Nanobody variants against an N-acetyltransferase domain-containing protein

The starting design was a 122-residue nanobody, modelled against an N-acetyltransferase domain-containing protein. All structures and binding outcomes here were computed predictions, and none was measured experimentally.

Target sequence: MASTDEQHLAAPVPELHGDGIRLRMWDADSDADVADWLRGITDPEFQRWNTPLKPVTDLDSARESLRTKARETVEGTSVTYCVVDATSGAVLGSIGLQAIEPVLSVGRVGYWVLPEARGRRVAVRALNLASRWAHTQLRLHRLELGHALGHDASCRVAELCGYRYEGTLRGAMFASGRHDDFRDVHLHGRLATDPVPS

Starting nanobody: QVQLQESGGGLVQAGGSLRLSCAASGNIPGPRSMGWYRQAPGKEREFVAGIGVFGILLYADSVKGRFTISRDNAKNTVYLQMNSLKPEDTAVYYCAVIRVNVRLKRIDADYWGQGTQVTVSS

Predicted starting complex, target first:
């Protein structure tokens, strides 16, 4: 097996543009980005519906989280975009794609929106843009979106973006900020062959 | 299994250009990181260029600025555009499915093509 230390970075992932937003890479070397990442992950509304596998509780852990995301993107296991307003450049949230079954061309999407950006259809716009890219450029056949049972806003976003309800997965995510507590997950899926939502 | 078929090799004078293609077929389930390696006689196979699942480009220092990797996912084909070729670029070039481990600073190759000869005359 060949190995080398000689590779080096060339170009970042493509930025995505559309519908008044831009999706760009988070920058772990930007204090502003690290602060916004921390603010998003520690927001009470995010934490009401999500319990991260790896806690992010301060600027140091937020920076390490972003470094991990950048590494995963280079390795091809996930990509995590910063969602910004196309006009102002203000950070609105984040949307990510995990390649969960490469053999089957399956990815799973997840997102969050900063408190001040809620109620402005940011999630719908970001999910549509990322989904189109994932289906047409990455050629993923299937995209999954799971959310905590009872998270009606996420359910509506999924439906508006053509992610059909497929079932409730029992005990399929952590709950209550704890890794010994579990909650049910509402699973949605979208296929590359589905009609494009209008 | 995955089958990789390189094409586009040949003989070219120094300063010239070649474009290699790698067509992937068989059970290729979705986007993969892909790369090019080369092996000159009596030397170890070395990494040349890679393209990640999400489009990140990686280059060996010896080819940076001269070679460009690209991909057409609809055709399951990866390309290596080689410009400003030098005699030391003479080698058999192999396409591979790669796995990048950033923490270990390693690029491992699975599934290899048969290789295509590139010869750069001085």
């Amino acid at each position: 097996m060949a190995s080398t230390d000689e590779q080096h970075l060339a170009a970042p992932v493509p930025e995505l543009h559309g519908d008044g937003i831009r999706l760009r890479m988070w920058d772990a070397d930007s204090d502003a980005d690290v602060a916004d990442w921390l603010r998003g992950i520690t927001d009470p509304e995010f934490q009401r519906w999500n319990t991260p596998l790896k806690p992010v509780t301060d600027l140091d852990s937020a920076r390490e989280s972003l470094r991990t995301k950048a590494r995963e993107t280079v390795e091809g296991t996930s990509v995590t975009y910063c969602v910004v307003d196309a006009t102002s450049g203000a950070v609105l949230g984040s949307i990510g794609l995990q390649a969960i079954e490469p053999v089957l061309s399956v990815g799973r999407v997840g997102y969050w929106v900063l408190p001040e950006a809620r109620g402005r259809r940011v999630a719908v716009r970001a999910l549509n843009l990322a989904s189109r890219w994932a289906h047409t450029q990455l050629r993923l056949h299937r995209l999954e979106l799971g959310h905590a049972l009872g998270h009606d806003a996420s359910c509506r976003v999924a439906e508006l973006c053509g992610y059909r309800y497929e079932g409730t997965l029992r005990g399929a995510m952590f709950a209550s900020g704890r890794h010994d507590d579990f909650r049910d997950v509402h699973l949605h899926g979208r296929l590359a062959t589905d009609p494009v939502p209008s | 299994q995955v089958q990789l078929q390189e094409s586009g090799g040949g003989l070219v004078q120094a300063g010239g250009s070649l474009r290699l293609s790698c067509a992937a077929s068989g059970n290729i389930p979705g986007p993969r990181s892909m790369g090019w390696y080369r092996q000159a006689p009596g030397k170890e196979r070395e990494f040349v260029a890679g393209i990640g699942v999400f489009g990140i480009l990686l280059y060996a220092d010896s080819v940076k600025g001269r070679f460009t990797i690209s991909r057409d996912n609809a055709k399951n084909t990866v390309y290596l555009q080689m410009n400003s070729l030098k005699p030391e670029d003479t080698a058999v070039y192999y396409c591979a499915v790669i796995r990048v481990n950033v923490r270990l600073k390693r690029i491992d190759a699975d599934y290899w093509g048969q290789g295509t000869q590139v010869t750069v005359s001085s």

Residues are numbered sequentially along each chain, not by an antibody scheme. The nanobody's CDR2 sat at the center of the interface, with Phe54 lodged among target residues including Thr73, Val79, Trp133 and Leu138. Further along CDR2, Leu57 and Tyr59 formed backbone hydrogen bonds with Ala10 and His8 in the target's N-terminal stretch. CDR1 lay against target Pro102, Val103 and Leu140, while Val102 of CDR3 rested on the target helix carrying Arg71, Val74 and Glu75. Each variant was built on the baseline, the best design up to that point. Mutations always refer to the nanobody.

1. Val100Arg and Lys105Asn, both in CDR3, ranked far worse than the starting design. Val100 had grazed target Val74 and Glu75, and Lys105 had skimmed target Thr4, Asp5 and Gln7. The variant could not be placed reliably on the target. A long, charged arginine may fit poorly beside the valine, or the lysine's charge may have been useful near the aspartate, but the two effects could not be separated.

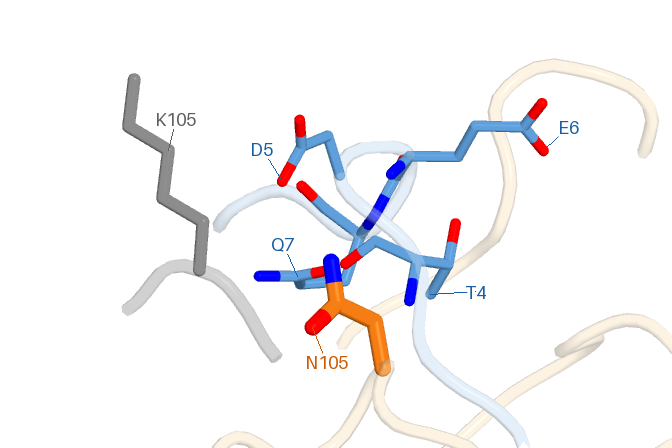
Lys105Asn near target Thr4, Asp5, Glu6 and Gln7, with the variant laid onto the earlier pose (old side chain gray, new one orange, target residues blue). Dashes in these pictures mark polar contacts in a single prediction; only those that persist from model to model count as bonds in the text.

2. Gly52Leu, in CDR2, ranked better. Glycine had made no lasting contact, whereas leucine reached target Val74. The nanobody's Val100 also settled against that valine, although Phe54 lost touch with target Thr77. Covering an exposed hydrophobic side chain probably accounted for the gain, and this variant became the baseline.

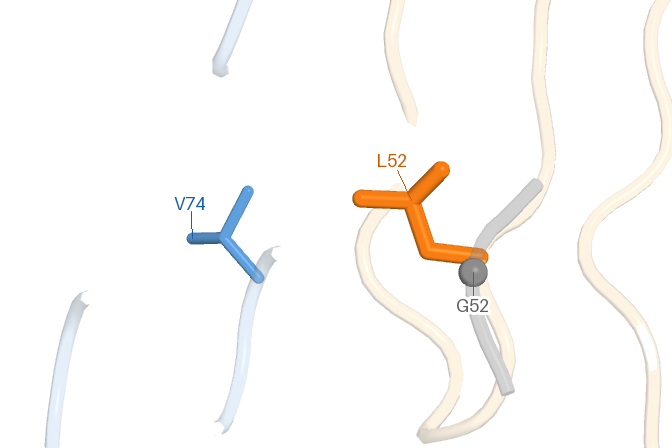
Gly52Leu beside target Val74.

3. With Ile56Val, predicted affinity was lower. In the baseline, this CDR2 isoleucine spanned target Val13 and Val74. Valine, one carbon shorter, kept only Val13, which suggested that the position needed enough length to bridge the two nonpolar surfaces. Isoleucine stayed.

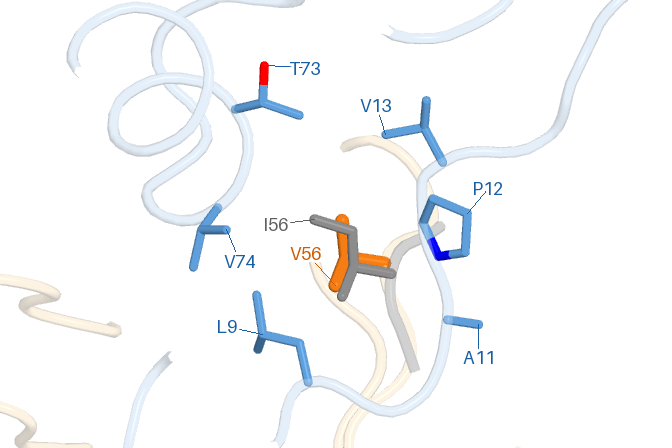
Ile56Val among target residues including Val13, Thr73 and Val74.

4. Pro29Leu in CDR1 and Gly55Phe in CDR2 together raised predicted affinity. Gly55 had only brushed target Pro14, but the phenylalanine ring lay against Pro14, Trp133, Gln137 and Leu138, a largely hydrophobic patch well suited to an aromatic group. Leu29 met target Val103 more loosely than proline had. The contacts pointed to the ring as the likelier source of the gain, though the pairing left that unproven. Both mutations entered the baseline.

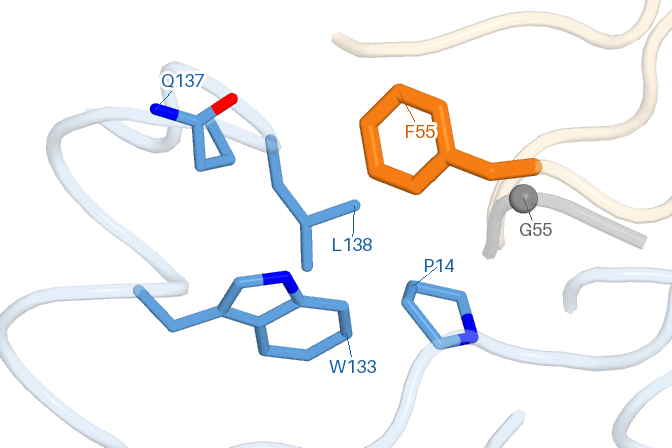
Gly55Phe with target Pro14, Trp133, Gln137 and Leu138.

5. Leu57Thr with Asp108Glu ranked about the same as the baseline. Threonine kept the backbone hydrogen bond to target Ala10 but gave up leucine's backbone bond and side-chain contact with Ala11. In CDR3, the longer glutamate reached target Met1, which aspartate had hardly met. Either both changes were minor or they offset each other, and neither was kept.

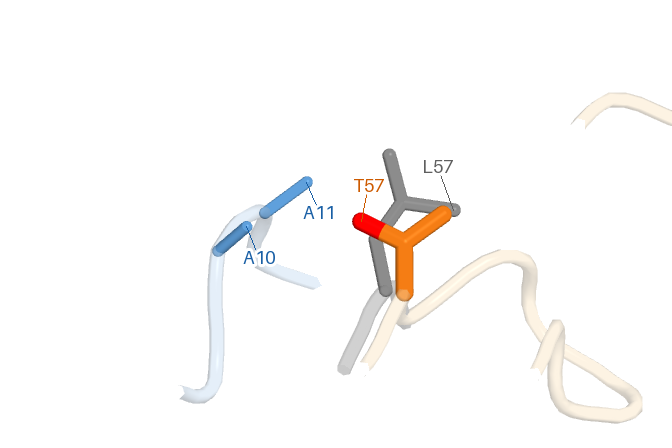
Leu57Thr alongside target Ala10 and Ala11.

6. Asn101Ser left the ranking essentially unchanged. At this CDR3 position, asparagine and serine alike made only glancing contact with target Glu75. Swapping one small polar group for another at the rim apparently mattered little, and the baseline stood.

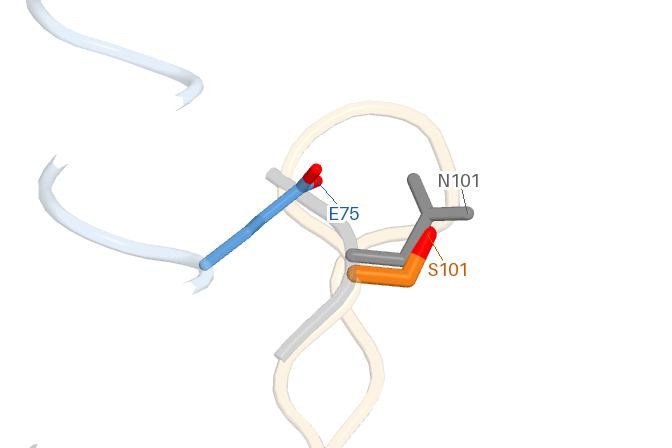
Asn101Ser near target Glu75.

7. The variant carrying Pro31Phe and Arg106Phe ranked worse. Phe31 kept proline's contact with target Leu140 and added Ala99 and Pro102, while position 106 moved from target Ser3 to Met1. However, the nanobody's Gly30 lost its backbone hydrogen bond to target Pro102, and Arg32 lost contact with the same residue. Replacing the rigid proline may have disturbed CDR1 more than the added contacts could repay, although Phe106 could also have contributed.

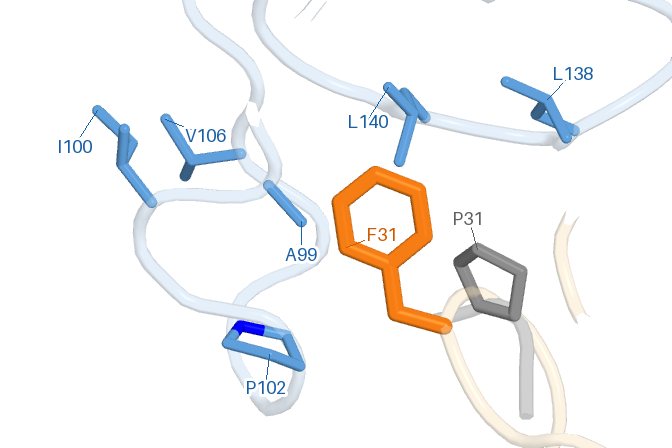
Pro31Phe among target residues including Ala99, Pro102 and Leu140.

8. Phe54Tyr combined with Ala109Gly ranked far worse. Phe54 had been enclosed by target residues including Val13, Thr73, Val79, Ile100, Trp133 and Leu138, while Ala109 had scarcely reached target Met1. No dependable binding pose emerged for the variant. Tyrosine's hydroxyl could be costly in a snug, mostly nonpolar pocket, but glycine might also have loosened CDR3.

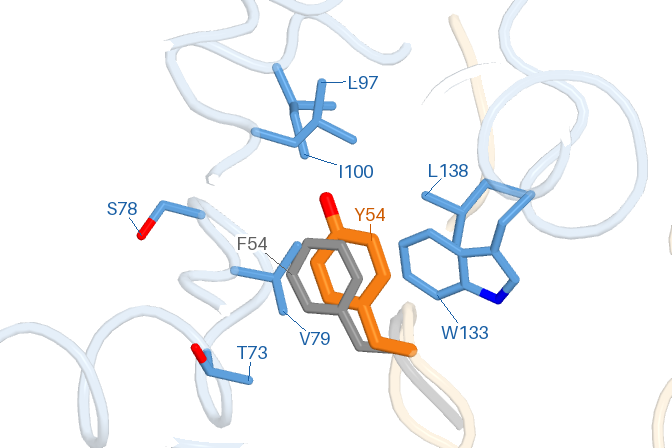
Phe54Tyr, laid onto the earlier pose, among target residues including Val79, Ile100, Trp133 and Leu138.

9. Leu52Val and Ile107Leu also fell far below the baseline. Leu52 had covered target Val74, and Ile107 in CDR3 had leaned on target Gln7. The variant's position on the target was too uncertain for new contacts to be read. Both swaps preserved hydrophobicity while shifting a branch point, so shape may have mattered, though either could have been responsible.

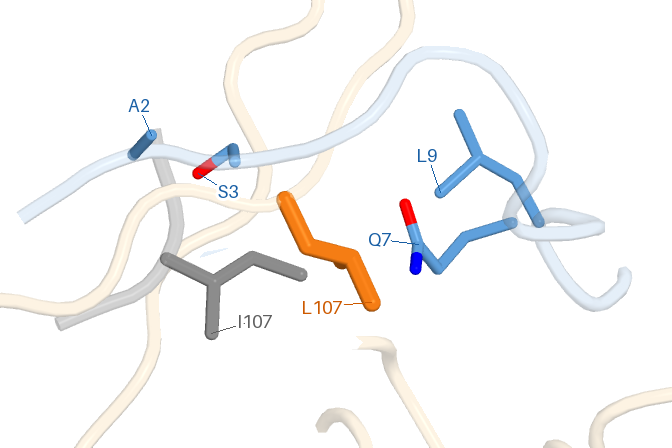
Ile107Leu with target Ala2, Ser3, Gln7 and Leu9.

10. Asp108Glu on its own made no appreciable difference to predicted affinity. Aspartate had grazed target Met1, and this time glutamate found no stable partner. The position looked peripheral, which implied that Leu57Thr in variant 5 had also been roughly neutral. The baseline was retained.

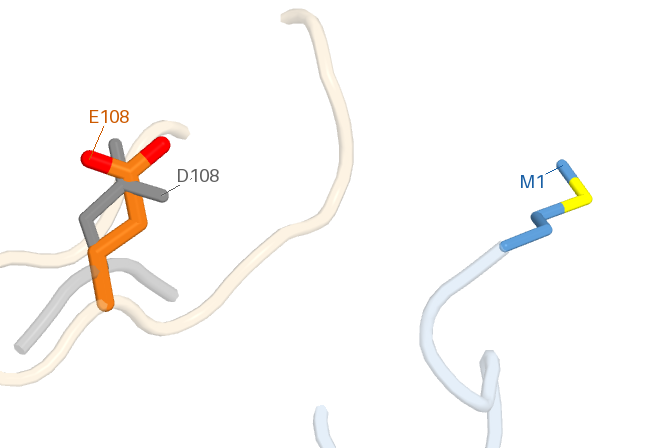
Asp108Glu near target Met1.

11. Predicted affinity was lower for Phe55Gly with Ile107Ser. Glycine gave up the ring's contacts with target Trp133, Gln137 and Leu138 and only skimmed Pro12 and Pro14. Serine replaced isoleucine's packing against target Gln7 with a hydrogen bond. Uncovering the hydrophobic patch was a plausible cause, consistent with variant 4, but again two positions had changed.

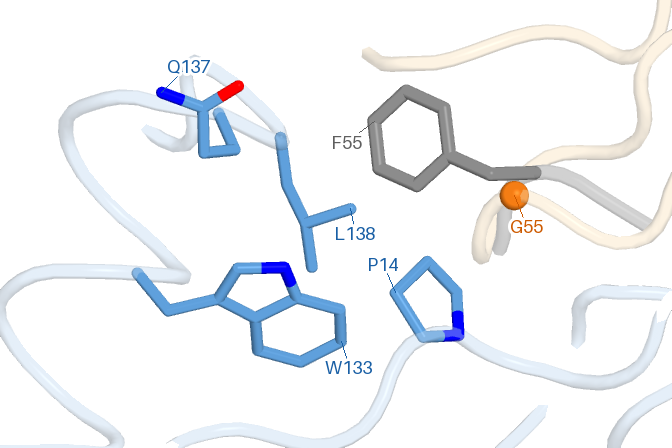
Phe55Gly with target Pro14, Trp133, Gln137 and Leu138.

12. Tyr59Met together with Arg106Ser ranked better. Methionine preserved the backbone hydrogen bond to target His8 but lost tyrosine's contact with Ala10, which the nanobody's Leu57 picked up. Ser106 lay only loosely near target Ala2 and Thr4, whereas arginine had rested on Ser3, and neighboring Ile107 gained contact with target Thr4. Smaller side chains may have let the target's N-terminal stretch settle differently, though the contacts offered no clear explanation. The pair was carried forward as the new baseline.

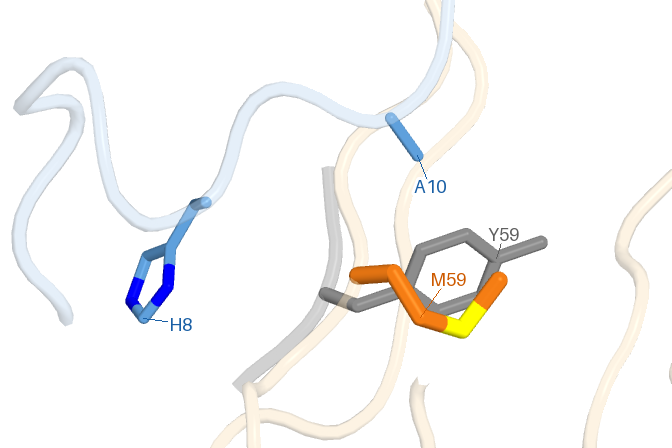
Tyr59Met beside target His8 and Ala10.

13. Leu29Tyr and Phe54Met gave a far lower predicted affinity. Tyr29 only brushed target Val103, on which leucine had been resting in this baseline. Met54 kept target Thr73, Gly76, Val79 and Leu138 but lost Thr77, Ser78 and Ile100. A slender, flexible chain probably filled the pocket less well than a flat ring. Both variants that replaced Phe54 had now fared badly, although each carried a second mutation.

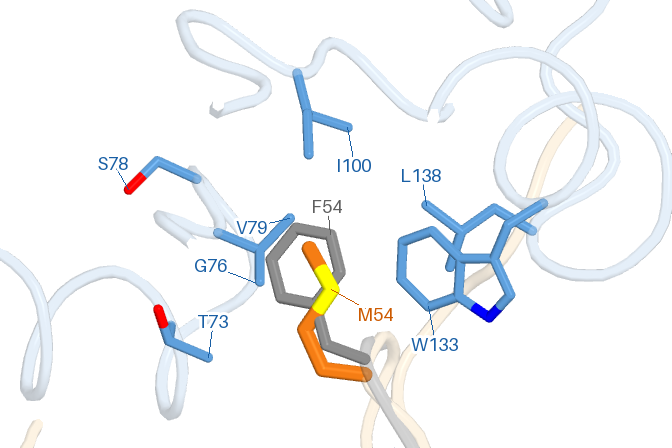
Phe54Met among target residues including Thr73, Val79, Ile100 and Leu138.

14. Val100Gly paired with Ile107Leu ranked far worse. In the baseline, Val100 touched target Thr4 and Val74, while Ile107 lay along target Ala2, Ser3 and Thr4 and formed a backbone hydrogen bond with Ala2. Neither replacement held any steady contact, so CDR3 appeared to lose its grip on the target's N-terminus. Ile107Leu had also been part of variant 9, which made it suspect without isolating its effect.

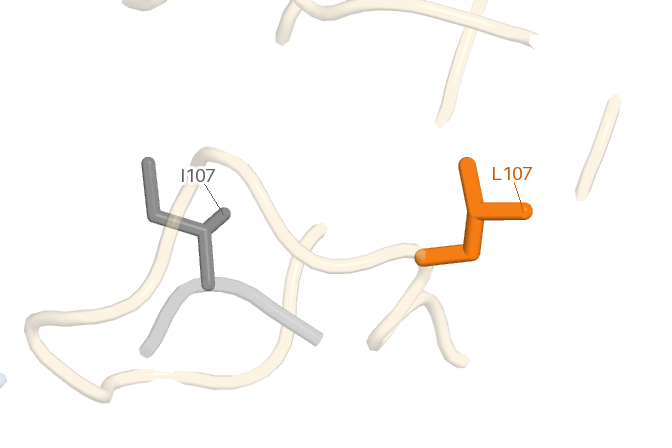
Ile107Leu, with the old nanobody laid onto the new pose and no target residue close enough to be drawn.

15. Val100Ile with Asn101Ser came out about level with the baseline. Isoleucine kept the contact with target Val74 while losing Thr4, and serine again merely grazed target Glu75. Set beside the arginine and glycine variants, this suggested that position 100 suited a branched hydrophobic residue. Neither mutation was adopted.

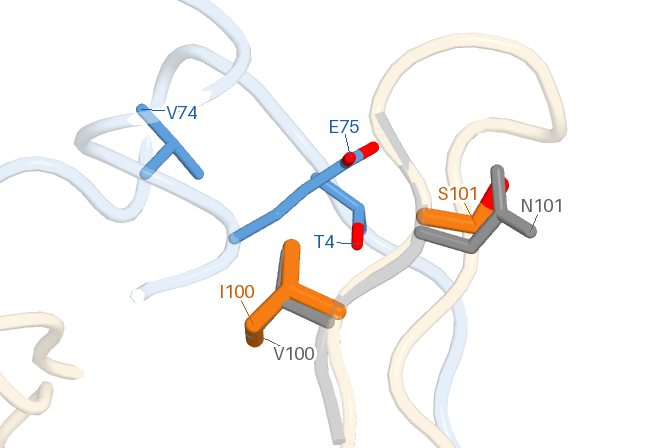
Val100Ile and Asn101Ser near target Thr4, Val74 and Glu75.

16. Phe55Gln ranked worse. Glutamine stayed against target Pro14 and formed a hydrogen bond to Trp133, but it lost the ring's packing with Trp133, Gln137 and Leu138. As a single mutation, it gave the clearest evidence that this patch favored broad nonpolar coverage over a polar bond. Phenylalanine stayed.

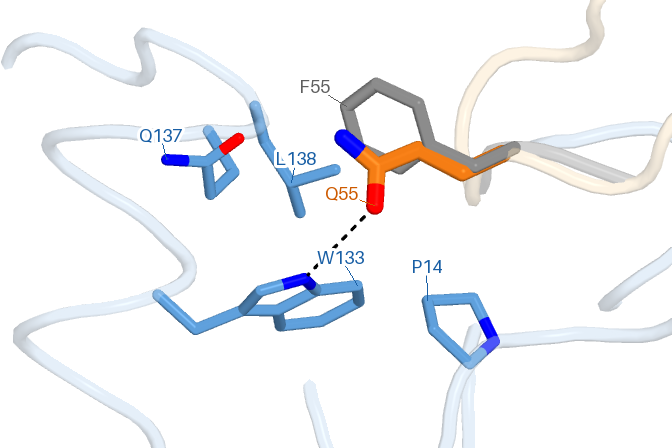
Phe55Gln with target Pro14, Trp133, Gln137 and Leu138.

17. For Leu57Phe, predicted affinity was far lower. Phenylalanine kept the backbone hydrogen bond to target Ala10 and the contact with Ala11, but lost the backbone bond to Ala11 and the packing against Ala10. Threonine had lost that same bond at little apparent cost in an earlier baseline, so the bond alone was an unlikely explanation. The ring may simply have been too bulky beside this stretch of the target.

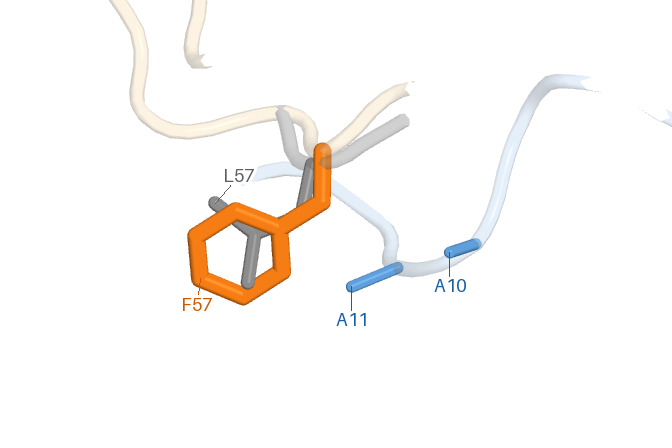
Leu57Phe alongside target Ala10 and Ala11.

The best design overall was variant 12, which carried Pro29Leu, Gly52Leu, Gly55Phe, Tyr59Met and Arg106Ser. It ranked far better than the starting design, and its interface was predicted with confidence.

Final nanobody: QVQLQESGGGLVQAGGSLRLSCAASGNILGPRSMGWYRQAPGKEREFVAGILVFFILLMADSVKGRFTISRDNAKNTVYLQMNSLKPEDTAVYYCAVIRVNVRLKSIDADYWGQGTQVTVSS

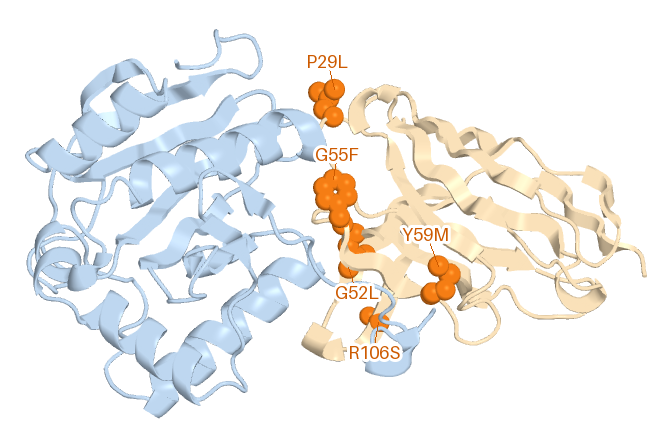
The whole final complex, with the target pale blue, the nanobody pale orange and the side chains that differ from the start as orange spheres.

For this target, the predictions favored a closely fitted, hydrophobic CDR2. Phe54 filled the pocket around target Val79, Ile100 and Leu138, and Phe55 covered the patch at target Pro14 and Trp133. Leu52 and Ile56 supplied aliphatic chains long enough to reach target Val74, supported from CDR3 by Val102 and a valine or isoleucine at position 100. Backbone hydrogen bonds from Leu57, Met59 and Ile107 held the target's N-terminal stretch, while Gly30, next to Pro31, tied CDR1 to target Pro102. Positions 101 and 108 tolerated conservative polar swaps.

The predictions argued most directly against shortening Ile56, putting polar glutamine at 55 or placing a bulky ring at 57. On the evidence of paired mutations, they also discouraged replacing Pro31, Phe54 or Ile107, trimming Leu52, and putting arginine or glycine at 100.